The target is the extradiol ring-cleavage dioxygenase LigAB LigA subunit domain-containing protein.

Target sequence: MSVYLLNKILYMTDNDADFRKRTRDNAEETVKSFPLSGEEIEALITGDVGALYRMGVHTFFLNHLGRYNLFGVTRENYLERIRNGMDYDPRFDQGEMPVQYVPEEK

Starting minibinder: DLFSFYYSLYFRQSGSPPEDILAIVESYLAKMKKDAKKVYDKIDNEELADLFKMMIHTIFKDFLGIDDVEIDVKVFRSKNGDVEVKILVELQ

All structures and outcomes here are computed predictions, untested by experiment.

The first variant changes the binder's aspartate 35 to asparagine, lysine 42 to glutamine and histidine 57 to phenylalanine. In predicted binding, it is a step backward from the starting design. On the binder's first helix, position 35 loses contact with target His58 and its salt bridge to Arg91, while position 42 loses a backbone hydrogen bond to target Met1. On the second helix, Phe57 still touches target Tyr11 but cannot keep histidine's hydrogen bond. Any of these losses could matter.

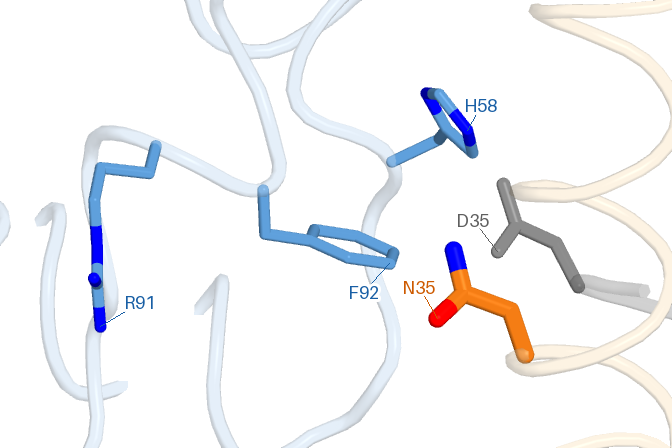
Aspartate 35 to asparagine, with the old side chain gray, the new one orange, and target His58, Arg91 and Phe92 blue. Throughout, dashed lines are the polar contacts of just the one model drawn; only those that persist from model to model count as bonds in the text.

Changing isoleucine 59 to leucine improves predicted binding, making this variant the current lead. Both side chains reach from the second helix to target Phe60. Leucine branches farther from the backbone, which may suit the helix or the ring better.

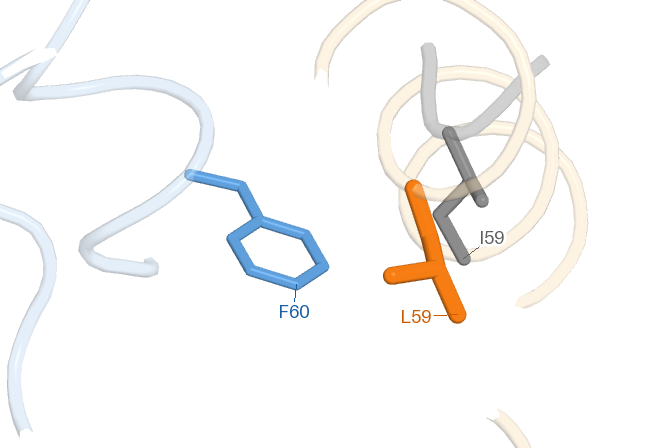
Isoleucine 59 to leucine, beside target Phe60.

With serine 27 to lysine, modelled binding is about as strong as in the current lead. Neither residue at this first-helix position makes a lasting target contact, and the substitution is not kept.

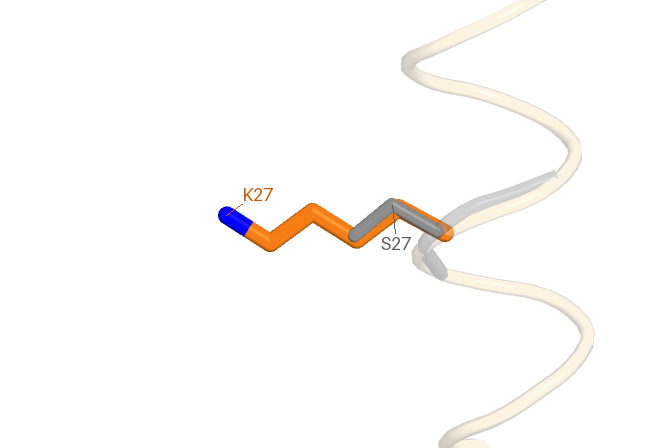
Serine 27 to lysine, with the old binder overlaid on the new pose and no target residue close enough to draw.

Threonine 58 to serine, on the second helix, is a large step backward in predicted binding. Serine still meets target Phe60, but binder Met32 no longer does. Threonine's extra methyl group may help organize the packing around that ring.

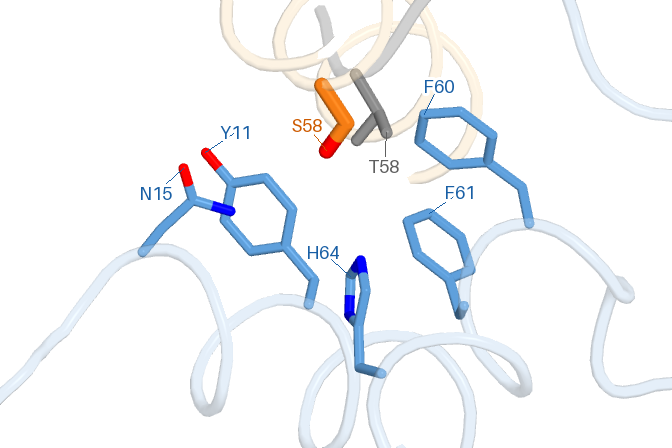
Threonine 58 to serine, among target Tyr11, Asn15, Phe60, Phe61 and His64.

Changing tyrosine 28 to valine weakens predicted binding relative to the current lead. Valine keeps the contact with target Phe60, but binder Met32 loses it, and binder Asp35 lets go of target His58. A short, branched side chain may support this stretch of the first helix less well.

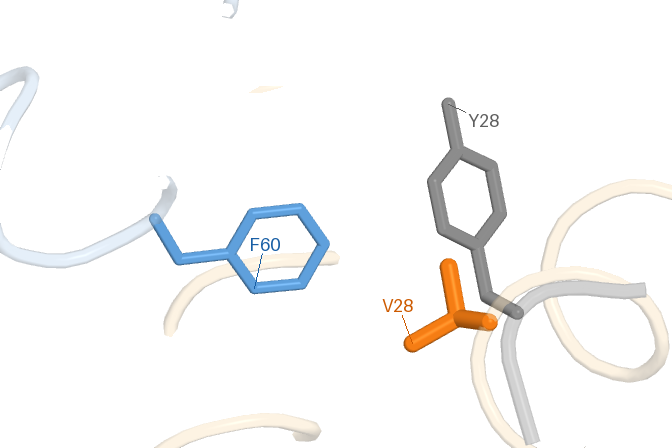
Tyrosine 28 to valine, beside target Phe60.

With lysine 38 to tryptophan and threonine 58 to isoleucine, modelled binding is weaker than in the current lead. Lys38 only grazes target Tyr53, whereas Trp38 rests against target Gly56 and Arg91. Ile58 reaches target Tyr11 and Phe61 as well as Phe60. However, the binder shifts, losing a salt bridge to target Lys8 and hydrogen bonds to His58 and Asn15. Those polar losses may outweigh the added packing.

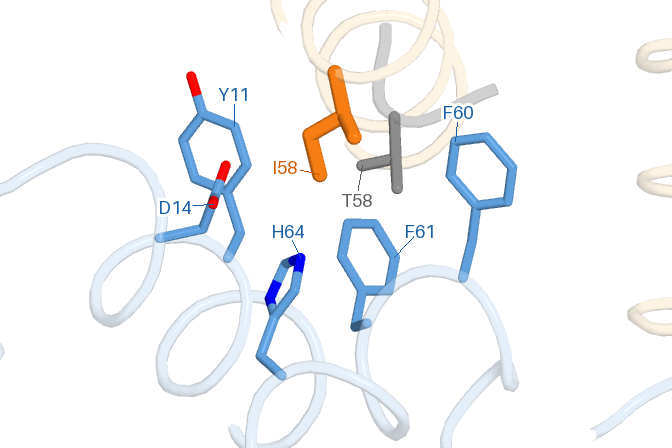
Threonine 58 to isoleucine, among target Tyr11, Asp14, Phe60, Phe61 and His64.

Valine 39 to glutamine with lysine 42 to histidine, both on the first helix, is a setback for predicted binding. Val39 sits against target Val3 and Gly56, while polar glutamine merely brushes Gly56. His42 lacks the backbone hydrogen bond to target Met1. The binder also moves, separating its Met32 and Asp35 from target Phe60 and His58.

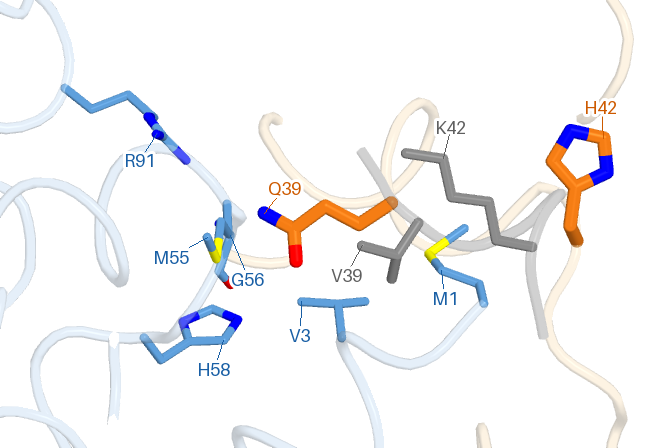
Valine 39 to glutamine and lysine 42 to histidine, near target Met1, Val3, Gly56 and His58.

Changing lysine 38 to asparagine and threonine 58 to phenylalanine greatly weakens predicted binding. Asn38 gives up the faint contact with target Tyr53. Phe58 keeps target Phe60 and adds His64 and Met97, but binder Lys61 loses its hydrogen bond to the backbone of target Asp14. The ring may be too bulky here, though its effect is not isolated.

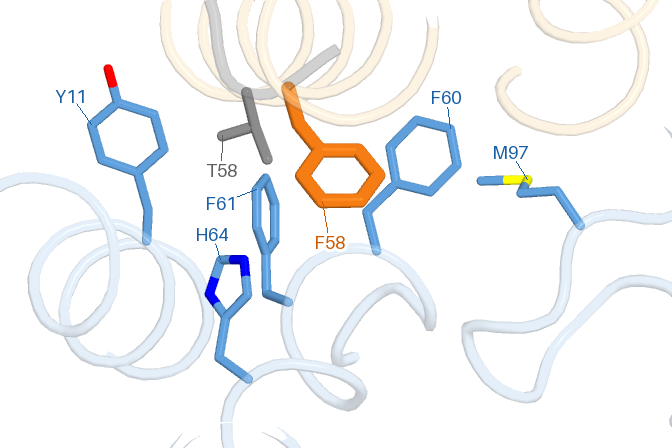
Threonine 58 to phenylalanine, among target Tyr11, Phe60, Phe61, His64 and Met97.

With isoleucine 43 to threonine, in the loop between the helices, modelled binding is weaker than in the current lead. Light contacts with target Met1, Val3 and Tyr4 disappear and the binder shifts, again detaching its Met32 and Asp35 from the target. Even a glancing hydrophobic contact may help position a helix.

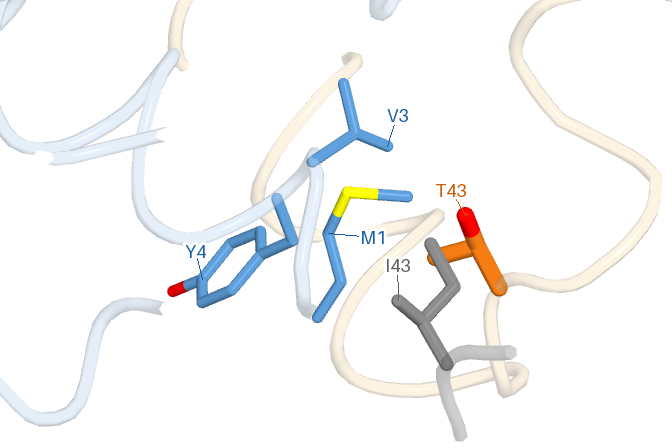
Isoleucine 43 to threonine, near target Met1, Val3 and Tyr4.

Combining lysine 34 to leucine, lysine 42 to arginine and methionine 54 to phenylalanine is a large step backward in predicted binding. In the current lead, Lys34 has no stable partner, Lys42 hydrogen-bonds to target Met1 through the backbone, and Met54 nestles among target Lys8, Tyr11 and Phe61. The variant cannot be placed reliably on the target, so there are no new contacts to explain the result.

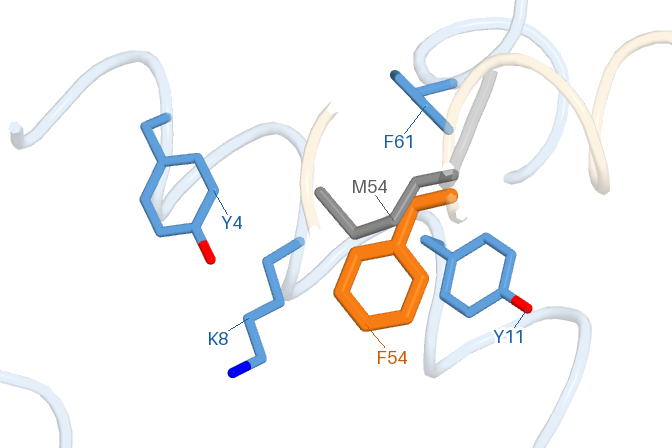
Methionine 54 to phenylalanine, with target Tyr4, Lys8, Tyr11 and Phe61.

Changing tyrosine 28 to arginine and aspartate 35 to tyrosine improves predicted binding, and both join Leu59 in the current lead. As the binder shifts, position 28 leaves target Phe60 to lie against Met97 and hydrogen-bond to the backbone of Gly95. Tyr35 stays against target His58, trading aspartate's hydrogen bond there for bonds to target Asn7 and the Gly56 backbone. Long side chains with polar tips seem suited to reaching these partners, though neither substitution can be credited alone.

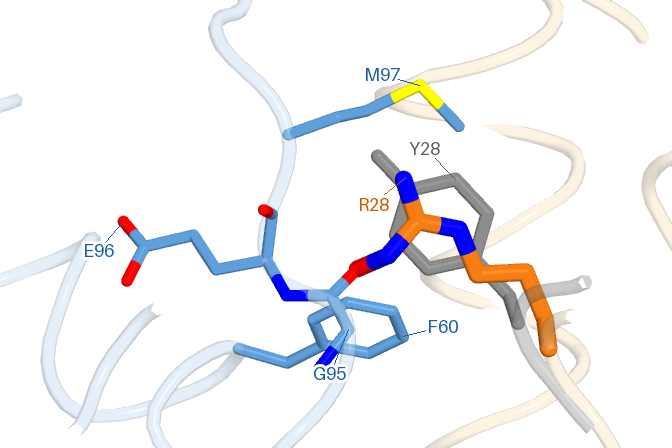
Tyrosine 28 to arginine, with target Phe60, Gly95, Glu96 and Met97.

With lysine 31 to serine, threonine 58 to serine and aspartate 62 to asparagine, modelled binding is far weaker than in the new lead. Position 31 exchanges contact with target Gly95 for a hydrogen bond to the Gln94 backbone. Asn62 replaces a like-charge encounter with target Asp14 with a hydrogen bond, but forfeits the salt bridge to Arg67. Binder residues 58 and 63 both lose target Phe60, and binder Asp50 loses its salt bridge to target Lys8.

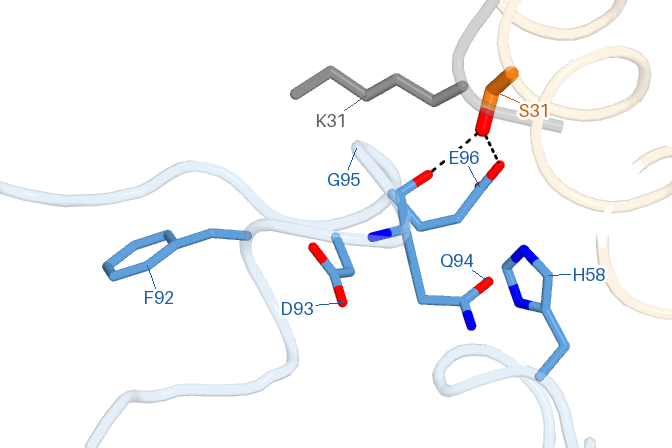
Lysine 31 to serine, near target His58, Asp93, Gln94 and Gly95.

Threonine 58 to serine, made alone on this lead, is a major setback for predicted binding. Serine itself still touches target Phe60, but binder Leu59 and Phe63 lose their hold on it. This again suggests that threonine supports its neighbors' packing, and it could account for much of the previous variant's decline.

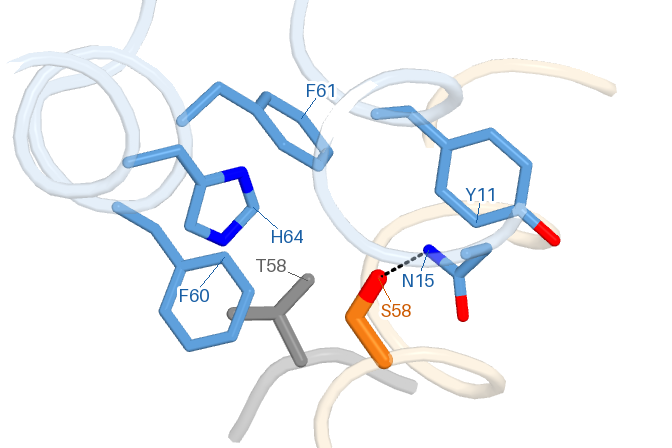
Threonine 58 to serine, with target Tyr11, Asn15, Phe60, Phe61 and His64.

Changing lysine 34 to glutamate leaves predicted binding about the same, and the current lead stands. In this lead's pose, Lys34 forms a salt bridge with target Asp93, while glutamate finds no regular partner. That bridge apparently contributes little.

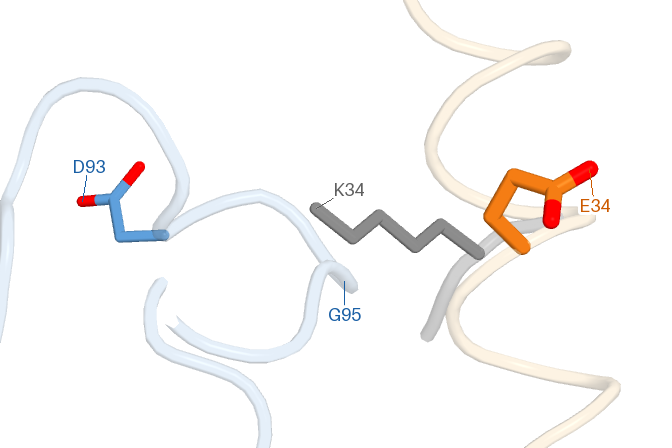
Lysine 34 to glutamate, near target Asp93 and Gly95.

With arginine 28 to tyrosine, lysine 31 to isoleucine and methionine 54 to phenylalanine, modelled binding is far weaker than in the current lead. Beforehand, Arg28 and Lys31 engage the target loop around Gly95, and Met54 contacts target Tyr4, Lys8, Tyr11 and Phe61. Afterward, the binder's placement is too uncertain to interpret. Both Phe54 variants behave this way, hinting that a rigid ring fits poorly where flexible methionine sits, but each carries other substitutions.

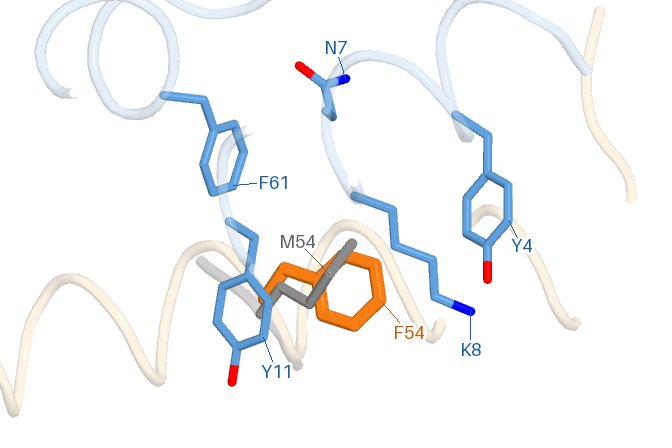
Methionine 54 to phenylalanine, with target Tyr4, Asn7, Lys8, Tyr11 and Phe61.

Changing leucine 2 to asparagine, aspartate 20 to arginine and phenylalanine 63 to tyrosine improves predicted binding, and all three are kept. Positions 2, in a loop, and 20, on the first helix, have no persistent target contact before or after. On the second helix, Tyr63 retains target Phe60 and Met97 but drops Val99. The contacts do not explain the gain.

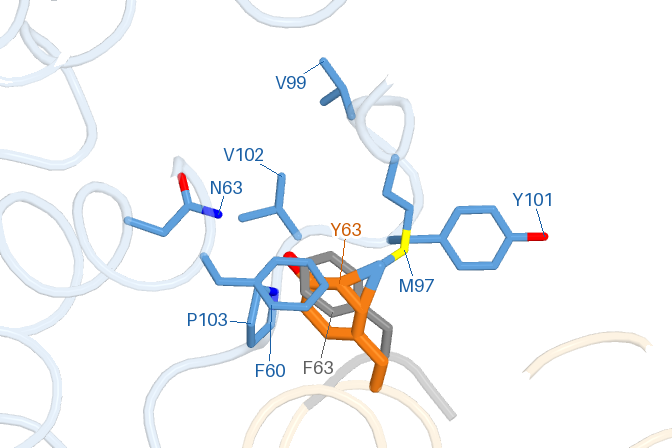
Phenylalanine 63 to tyrosine, near target Phe60, Met97, Val99 and Tyr101.

This variant is the best overall, carrying Asn2, Arg20, Arg28, Tyr35, Leu59 and Tyr63. Its interface is confidently modelled, and its predicted binding is far better than the starting design's.

Final sequence: DNFSFYYSLYFRQSGSPPERILAIVESRLAKMKKYAKKVYDKIDNEELADLFKMMIHTLFKDYLGIDDVEIDVKVFRSKNGDVEVKILVELQ

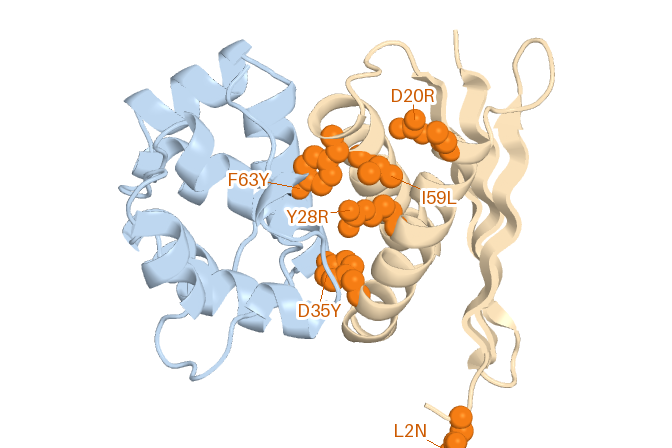
The whole final complex, with the target pale blue, the binder pale orange and side chains that differ from the start as orange spheres.

For this target, the predictions favor a largely hydrophobic face on the binder's second helix. Met54 fits among target Tyr4, Lys8, Tyr11 and Phe61, and Met55 meets target His58 and Phe61. Binder Thr58, Leu59 and an aromatic residue at 63 gather around target Phe60. Polar contacts flank this patch, pairing binder Asp50, His57, Lys61 and Asp62 with target Lys8, Tyr11, Asp14 and Arg67, respectively. Elsewhere on the binder, the predictions favor hydrophobic Ile43 in the loop and the long side chains of Arg28 and Tyr35, taken together, on the first helix.

They argue most clearly against serine at binder position 58, and also against valine at 28 and threonine at 43. Larger residues at 58 and phenylalanine at 54 look risky, although they appear only alongside other substitutions. Added contacts do not guarantee better predicted binding, especially when existing hydrogen bonds or the packing around target Phe60 are lost in exchange.